Engineer: The target is an OmpH family outer membrane protein from Gemmatimonadota: MRRKLMLLAGLALAANGGVVAQEGPPRPPPAQQQAQQMQRMQEMNQQMERLAMRMQETNRWMEQNRSQQQFREIGRQMEQACDRVREMQRQMEQIQKSPDMLKDQNQEREQKRLQEFDKLQERLRTMTREMEQANESLRVLIGQP

The starting antibody Fv is: VH: QVQLQESGAEVMKPGASVKISCKATGYTFTDFFMEWMKQRPGGGLEYIGEIFPDNGLTYYNEKFKGKATFTADTSSNTAYMQLSSLTSEDSAVYYCARDLGYFDYWGQGTTLTVSS VL: DIELTQSPATLSVTPGDSVSLSCRASQSIDDKLHWYQQKSHEPPRLLIKYAIELNSGIPSRFSGSGSGTDFTLSINSVETEDFGMYFCGQKRGGKATFGGGTKLEIK

Here is the predicted structure of the unmutated complex.
């Protein structure tokens, strides 16, 4: 019963999208998966660009209003951290554009690599949200309107 | 489709002031710095400064402090640069551009001629 | 301020030639160098961002390389529409600076 159910879950979804999402289920065709990943990458790039502009704005504000040196250093370090995440995002984009970087002849290993790539992308998005919140806290601390 | 549309060419006398506009379409105007550059004939590009339209925060290259003044009107998605006390050294093409750490979209340029 | 020095000032070539343009920064800017093309009577156009990344819509005959202080723009098999001015630019610390430009002209 269990083995039969797991096999049905894995097989039923190869071409038509899933009835059951079990370990090893069929995934969308590789071209559709790549298109979805590219859209997520573009959305992530836009989010990072907006964050970078808000951090630059905060740092400009601190310079003009002569905020305490410690706050200006925090802002500078936050901008550098944002640059590092943007660099990681650019590397993720290069990996996605390489047709063989995530391929594996073993289908289970290939699916695992695709899953871990998606998880890494989501974790970078979470880091970006936390950095946005950190910049908002800094704005409050320095009295920026 | 992102587009930056600048106001038309200006011919001015020394000592006058001029206001150049840059209308943004195709993106959220308040999310990005708007940049201003100067280019003399046959010359390179020179950075004037920037404005953040959301709150009007400005930065000016020291060379242009007192010369250039930036404003933005978020109801019309238009950035403005005013140049004061014009001299022949102000004759140039002036560009607005959108900033993402690099300048991905540029206005068509506004030619300013200052002559007696 | 970060100074960008471009060389050569002028490149005279025949369509079909391959060329390289140099940009040197006065201090490290990591990968934060961008290349712009400006044809006669036109605004600058972004070609390459972050030293190596081709901007959307730019032909693949353009490529960039380098990091730190030394950067190169390469054009493989120059076409007639490629003649014009090329500028490198950077905006570290919020103040933009540009190189003096390289004029690519027909021999």
């Amino acid at each position: 019963m269990r083995r039969k159910l797991m096999l049905l879950a894995g097989l039923a979804l190869a071409a038509n999208g899933g009835v059951v999402a079990q370990e090893g289920p069929p995934r969308p065709p590789p071209a559709q998966q790549q298109a979805q990943q590219m859209q997520r990458m573009q959305e992530m790039n836009q989010q990072m660009e907006r964050l970078a502009m808000r951090m630059q704005e905060t740092n400009r504000w601190m310079e003009q209003n002569r905020s305490q040196q410690q706050f200006r250093e925090i802002g500078r370090q936050m901008e550098q951290a944002c640059d590092r995440v943007r660099e990681m995002q650019r590397q993720m984009e290069q990996i996605q554009k390489s047709p063989d970087m995530l391929k594996d002849q073993n289908q289970e290993r290939e699916q695992k690599r695709l899953q871990e790539f998606d998880k890494l992308q989501e974790r970078l998005r979470t880091m970006t949200r936390e950095m946005e919140q950190a910049n908002e806290s800094l704005r409050v601390l320095i009295g920026q309107p | 489709q992102v587009q930056l549309q600048e106001s038309g060419a200006e011919v001015m006398k020394p000592g006058a002031s001029v206001k150049i506009s840059c209308k943004a379409t195709g993106y959220t105007f308040t999310d990005f710095f708007m940049e201003w550059m100067k280019q003399r004939p046959g010359g390179g590009l020179e950075y004037i400064g920037e404005i953040f339209p959301d709150n009007g925060l400005t930065y000016y290259n020291e060379k242009f402090k007192g010369k250039a003044t930036f404003t933005a009107d978020t109801s019309s998605n238009t950035a403005y640069m005013q140049l004061s006390s014009l001299t022949s050294e102000d004759s140039a093409v002036y560009y607005c551009a959108r900033d993402l750490g690099y300048f991905d979209y540029w206005g068509q340029g506004t030619t300013l001629t200052v002559s007696s | 301020d970060i100074e960008l020095t471009q060389s050569p000032a002028t490149l005279s070539v025949t369509p079909g030639d391959s060329v390289s343009l140099s940009c040197r920064a006065s201090q490290s800017i990591d990968d934060k160098l961008h290349w712009y093309q400006q044809k006669s009577h036109e605004p600058p156009r972004l070609l390459i961002k972050y030293a190596i990344e081709l901007n959307s819509g730019i032909p693949s005959r353009f490529s960039g390389s380098g990091s730190g202080t030394d950067f190169t723009l390469s054009i493989n098999s120059v076409e007639t529409e490629d003649f014009g001015m090329y500028f490198c630019g950077q905006k570290r610390g919020g103040k933009a600076t540009f190189g003096g430009g390289t004029k690519l002209e027909i021999k």

Analyst: Every effect described rests on a model's scoring of a predicted interface, so structures and outcomes alike are computed, not measured.

Engineer: Numbering sequentially along each chain, with HC and LC marking the antibody's heavy and light chains, what does LC G94P in CDR-L3 do?

Analyst: It is predicted to leave binding about the same, so LC Gly94 stays. Its backbone hydrogen bond to target Arg60 gives way to proline packing against that arginine, perhaps an even trade.

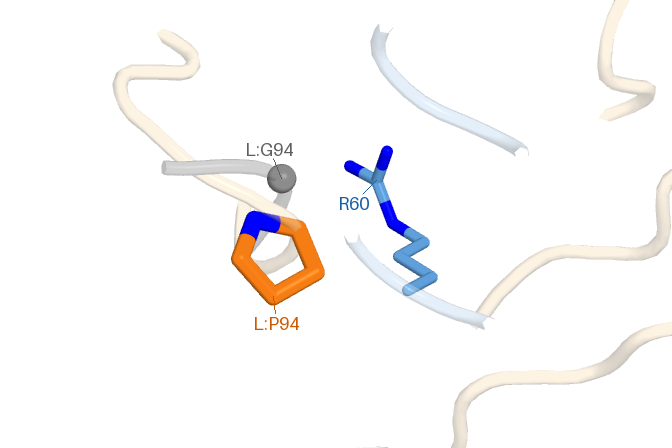
LC G94P beside target Arg60, with the old residue gray, the new one orange and the target blue. Throughout, dashed lines are the polar contacts of just the one model drawn; a bond that most other predictions lack is treated as absent in the text.

Engineer: What about HC T30Y and F33Y in CDR-H1?

Analyst: They are predicted to impair binding severely and are dropped. HC Thr30 only grazes target Arg54, while HC Phe33 lies against target Gln56 and Glu57. Both tyrosines add bulk, but the model cannot place this design reliably, so crowding is only a guess.

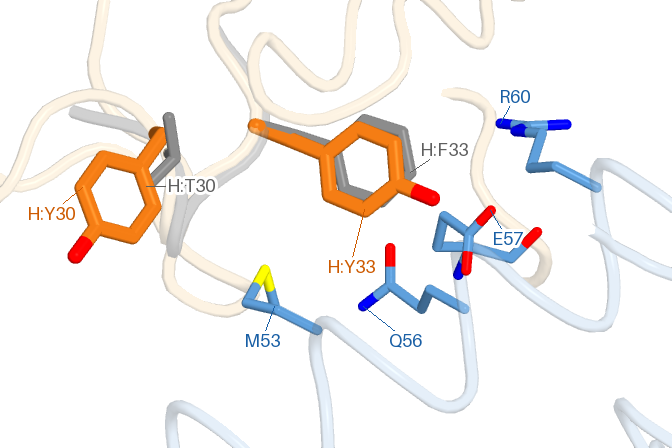
HC F33Y and T30Y laid onto the earlier pose, with target Met53, Gln56, Glu57 and Arg60.

Engineer: And HC T58A in CDR-H2, LC D31N in CDR-L1 and LC G93E in CDR-L3?

Analyst: This design is superior by the score and becomes the working design. HC Ala58 keeps the backbone hydrogen bond to target Gln64. LC Asn31 gives up a salt bridge to target Arg90 but removes a negative charge near target Glu87. LC Glu93 brushes target Arg76, whereas glycine brushes Arg60. Elsewhere, HC Phe33 gains packing with target Met53, and LC Lys91 no longer sits near target Arg60. Reduced repulsion may help, though no substitution is isolated.

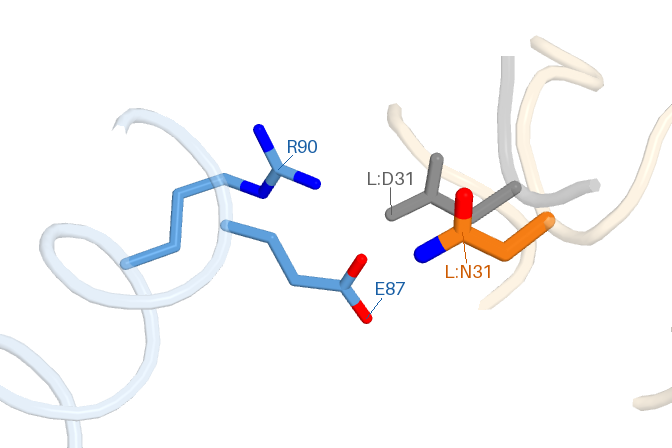
LC D31N with target Glu87 and Arg90.

Engineer: How do HC F32L in CDR-H1, HC L100F in CDR-H3 and LC G94A fare?

Analyst: The result is expected to be a much weaker binder and is set aside. HC Phe32 and LC Gly94 make only glancing contacts here, while HC Leu100 rests against target Glu49 and hydrogen-bonds through its backbone to target Arg86. A rigid ring may fit poorly there, but no dependable pose shows it.

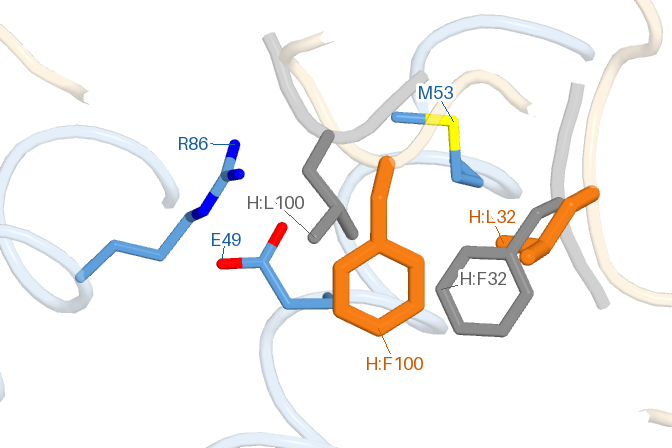
HC L100F and F32L with target Glu49, Met53 and Arg86.

Engineer: What happens with HC D54E and N55S in CDR-H2?

Analyst: The pair is predicted to improve binding and is carried forward. The longer HC Glu54 retains the salt bridge to target Arg54, and the smaller HC Ser55 retains the hydrogen bond to target Glu57. The new glutamate also approaches that acid, and HC Asp99 loses packing with target Met53, so the contacts do not explain the gain.

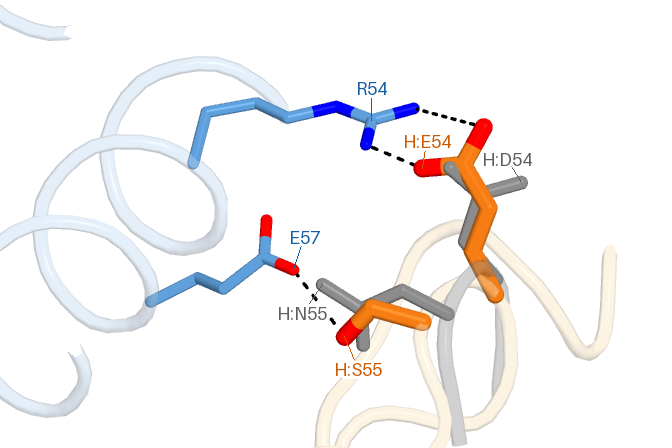
HC D54E and N55S with target Arg54 and Glu57.

Engineer: What about HC L100V, with LC N55E in CDR-L2 and LC R92D in CDR-L3?

Analyst: This design is more likely to bind, by the model, and all three are kept. HC Val100 preserves leucine's contacts with target Glu49 and Arg86. Neither LC position touches the target steadily, before or after. HC Phe32 gains packing with target Glu49, as do HC Phe52 and Asp99 with target Met53. The shorter valine may let these loops settle closer, though added negative charge could also suit this arginine-rich site.

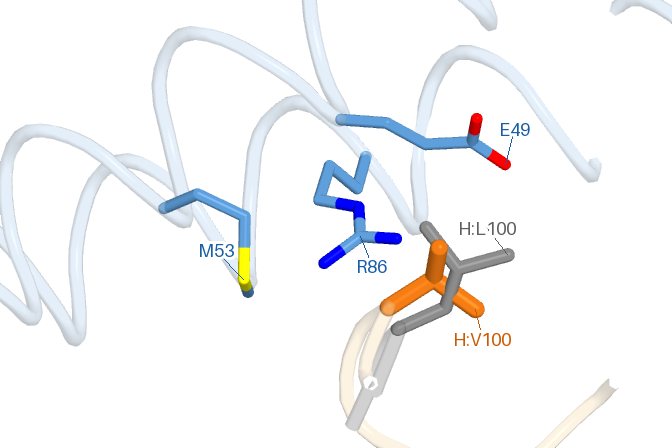
HC L100V with target Glu49, Met53 and Arg86.

Engineer: And HC D31E and F33Q in CDR-H1, with LC Y50N in CDR-L2?

Analyst: They are predicted to diminish binding sharply, so the working design stands. HC Glu31 still rests on target Arg50. HC Gln33 keeps contact with target Met53 and hydrogen-bonds to target Gln56, but lacks the ring's packing against Gln56 and Glu57. LC Asn50 loses tyrosine's hold on target Arg90, and the pose shifts. Small amides probably cannot replace broad aromatic surfaces here.

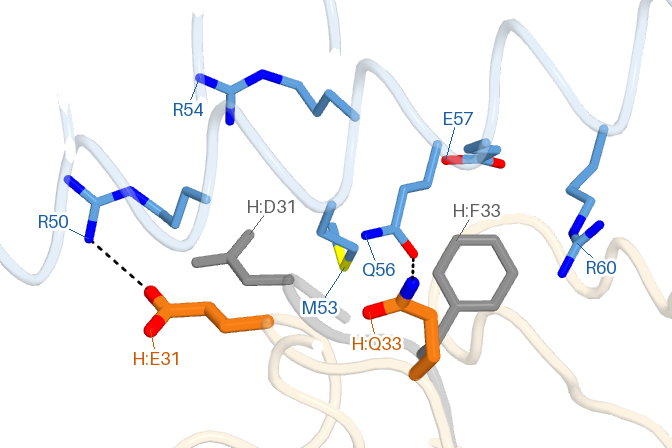
HC F33Q and D31E with target Arg50, Met53, Arg54, Gln56, Glu57 and Arg60.

Engineer: How about HC E50L, L57Y and Y59D, all in CDR-H2?

Analyst: That design is far inferior by the score and is discarded. All three original residues engage target Arg60, HC Glu50 through a salt bridge and HC Leu57 and Tyr59 through packing. Leucine cannot supply that bridge or the glutamate's hydrogen bond to target Gln56. Disrupting this cluster is a plausible cause, but the new pose is uncertain.

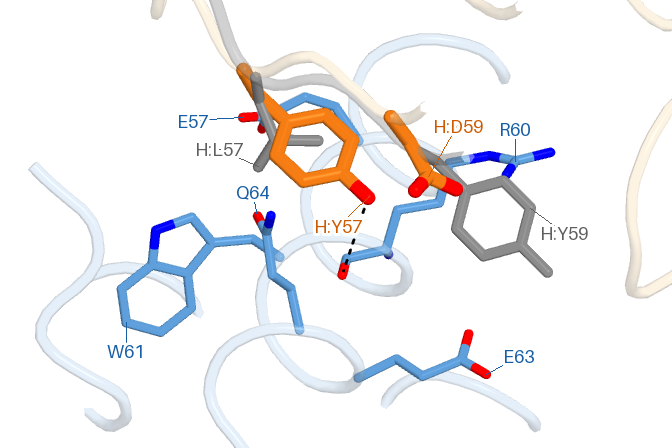
HC L57Y and Y59D with target Glu57, Arg60, Trp61, Glu63 and Gln64.

Engineer: What do HC D99N in CDR-H3 and LC G94K do?

Analyst: Predicted binding is essentially unchanged, and neither is adopted. HC Asn99 stays against target Met53 but loses the hydrogen bond to target Gln56. LC Lys94 keeps the backbone bond to target Arg60. A new salt bridge between HC Asp31 and target Arg50 may help offset the losses.

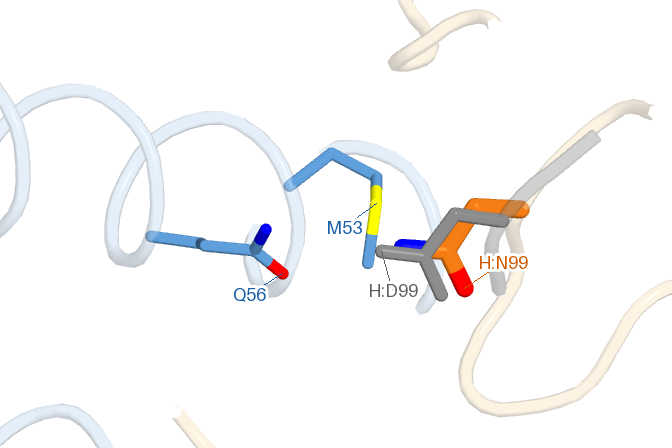
HC D99N with target Met53 and Gln56.

Engineer: And HC F52H in CDR-H2, with LC Y50I and G94P?

Analyst: This design is far less likely to bind, by the model, and is not kept. It has no trustworthy pose. In the working design, HC Phe52 lies across target Met53, Arg54 and Glu57, and LC Tyr50 against target Arg90. Since LC G94P alone is neutral in the starting design, suspicion falls on replacing those two rings with smaller side chains.

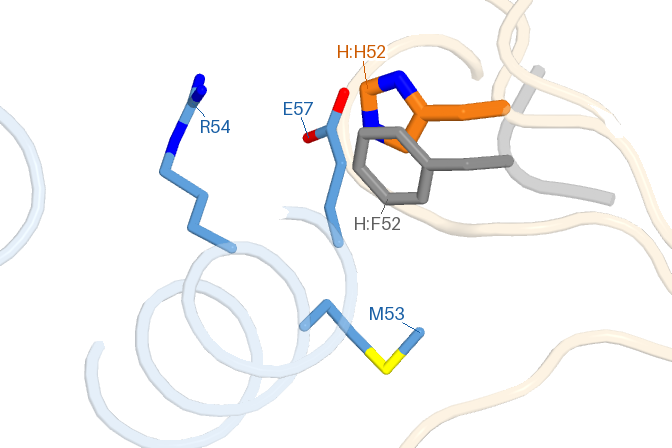
HC F52H with target Met53, Arg54 and Glu57.

Engineer: What about HC S55Y, LC D30W in CDR-L1 and LC Y50E?

Analyst: They are predicted to impair binding greatly and are rejected. HC Tyr55 trades the hydrogen bond to target Glu57 for packing and reaches target Arg139. LC Trp30 replaces a salt bridge to target Arg84 with packing on Asp83 and Arg84, while LC Glu50 swaps packing for a salt bridge to target Arg90. Losses elsewhere may outweigh these new contacts: HC Phe33, Glu50 and Phe52 lose interactions with target Met53, Gln56 and Arg54, respectively.

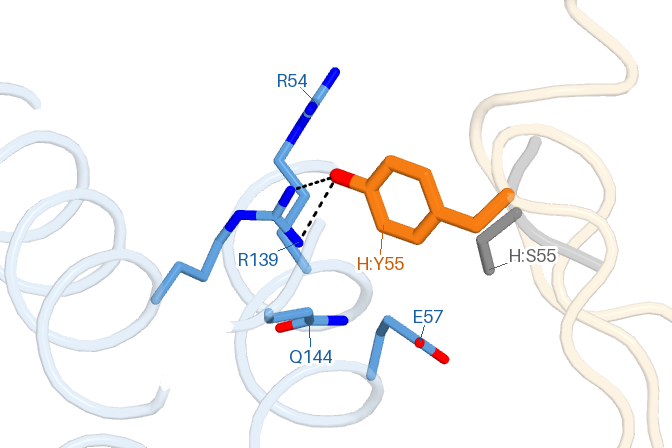
HC S55Y with target Arg54, Glu57, Arg139 and Gln144.

Engineer: How do HC E54H, L57Y and A58L in CDR-H2 compare?

Analyst: The design is expected to be a far weaker binder, so none is retained. Histidine removes the acid that pairs with target Arg54. The other substitutions add bulk where HC Leu57 meets target Arg60 and Trp61 and the HC Ala58 backbone bonds to target Gln64. Either effect could matter, but the model settles on no clear arrangement.

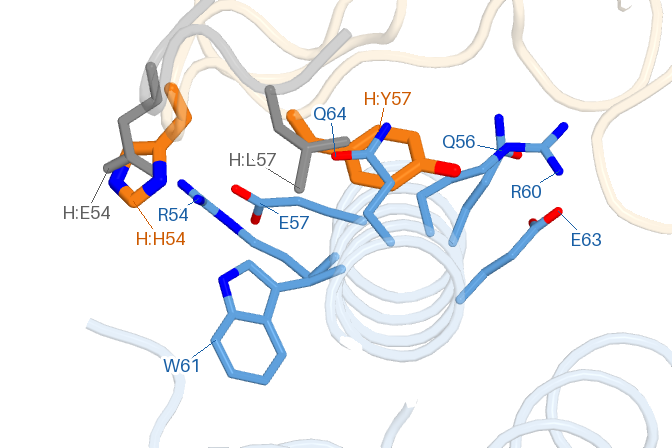
HC L57Y and E54H laid onto the earlier pose, with target residues including Arg54, Arg60, Trp61 and Gln64.

Engineer: What does LC E53W in CDR-L2 do alone?

Analyst: It is predicted to boost binding and joins the working design. The glutamate's salt bridge to target Arg90 goes, but tryptophan spreads across target Glu87, Arg90, Gln91 and Gln94 and hydrogen-bonds to Glu87. Long polar side chains have hydrocarbon stems, and covering them with a broad ring appears to be worth more here than the charge pair.

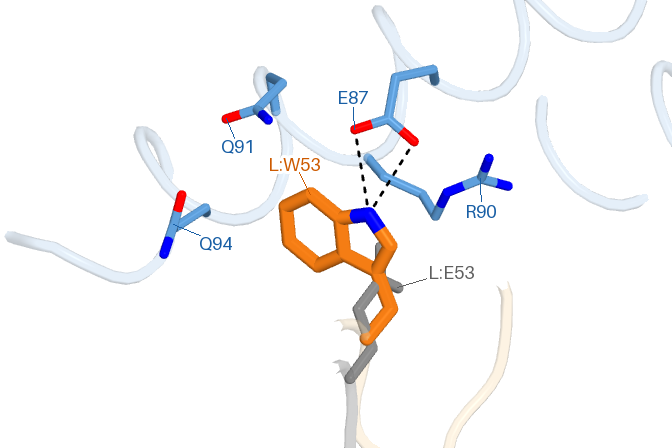
LC E53W with target Glu87, Arg90, Gln91 and Gln94.

Engineer: And HC E50A and F52G, with LC K91V in CDR-L3?

Analyst: The combination is greatly inferior by the score and is dropped. HC Ala50 loses the bonds to target Gln56 and Arg60, and HC Gly52 loses the packing against target Arg54 and Glu57. LC Val91 gives up only a faint contact with target Gln56, so the HC substitutions seem likelier causes. HC Glu35 and Asp99 now pair with target Arg60, but HC Asp31 and Glu54 lose their bridges to target Arg54.

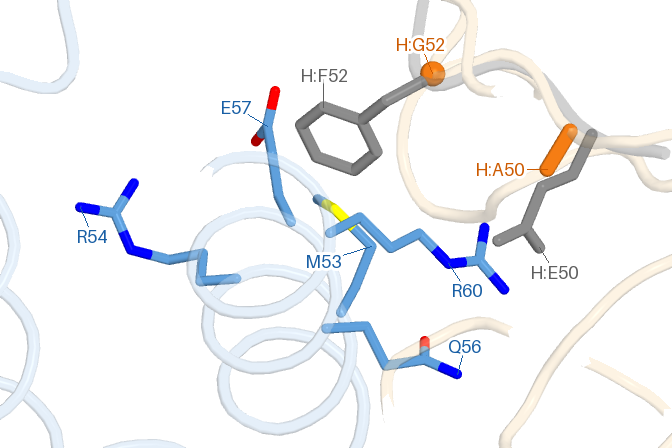
HC F52G and E50A with target Met53, Arg54, Gln56, Glu57 and Arg60.

Engineer: What about HC S55A, Y59L and V100Y?

Analyst: They are predicted to diminish binding steeply, and the working design is unchanged. Alanine lacks the hydroxyl that bonds to target Glu57, leucine replaces the ring against target Arg60, and tyrosine adds bulk beside target Glu49. Without a reliable pose, the cause stays unresolved.

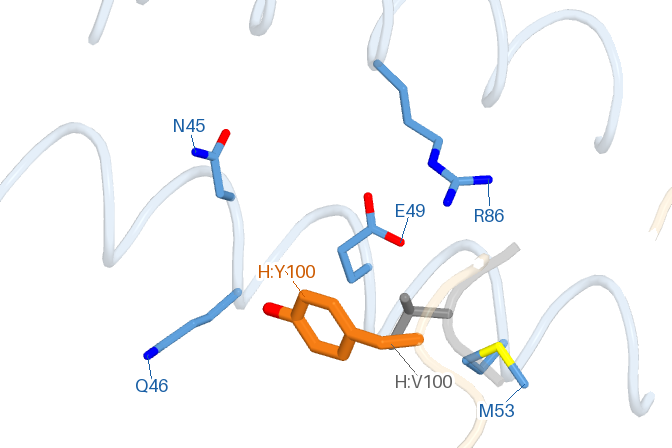
HC V100Y with target Asn45, Gln46, Glu49, Met53 and Arg86.

Engineer: Which design is best overall?

Analyst: It carries HC D54E, N55S, T58A and L100V with LC D31N, E53W, N55E, R92D and G93E. It has a confidently modelled interface and is expected to be a much stronger binder than the start: VH: QVQLQESGAEVMKPGASVKISCKATGYTFTDFFMEWMKQRPGGGLEYIGEIFPESGLAYYNEKFKGKATFTADTSSNTAYMQLSSLTSEDSAVYYCARDVGYFDYWGQGTTLTVSS VL: DIELTQSPATLSVTPGDSVSLSCRASQSIDNKLHWYQQKSHEPPRLLIKYAIWLESGIPSRFSGSGSGTDFTLSINSVETEDFGMYFCGQKDEGKATFGGGTKLEIK

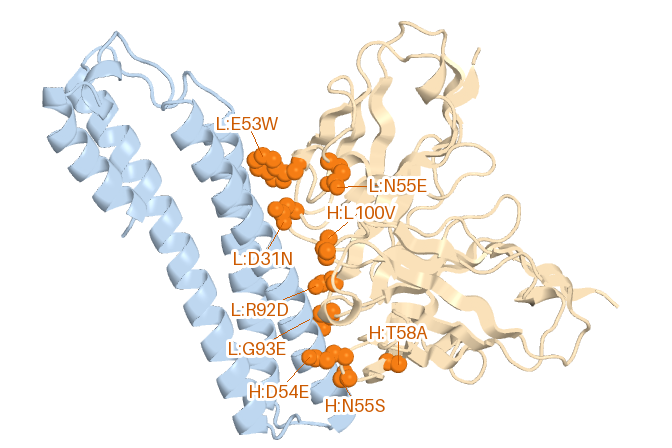
The final complex, with the target pale blue, the binder pale orange and side chains that differ from the start as orange spheres.

Engineer: What does this target want from a binder?

Analyst: The predictions favor rings laid across its helices and acids paired with selected arginines. HC Phe32, Phe33 and Phe52 cover the target stretch from Glu49 to Glu57, while HC Glu50, Leu57 and Tyr59 surround target Arg60. Acids at HC 31 and 54 meet target Arg54, and LC Asp30 and Lys32 pair with target Arg84 and Asp83. LC Tyr50 and Trp53 cover the area around target Arg90, with the tryptophan the only gain traced to a single substitution.

They also favor a small hydrogen-bonding residue at HC 55 and compact side chains at HC 58 and 100, where the backbone makes the hydrogen bonds. They disfavor removing the rings at HC 33, 52 and 59 or LC 50, losing the acids at HC 50 and 54, and placing aromatics at HC 55, 57 or 100. Those cautions come from combined substitutions, so each remains an inference.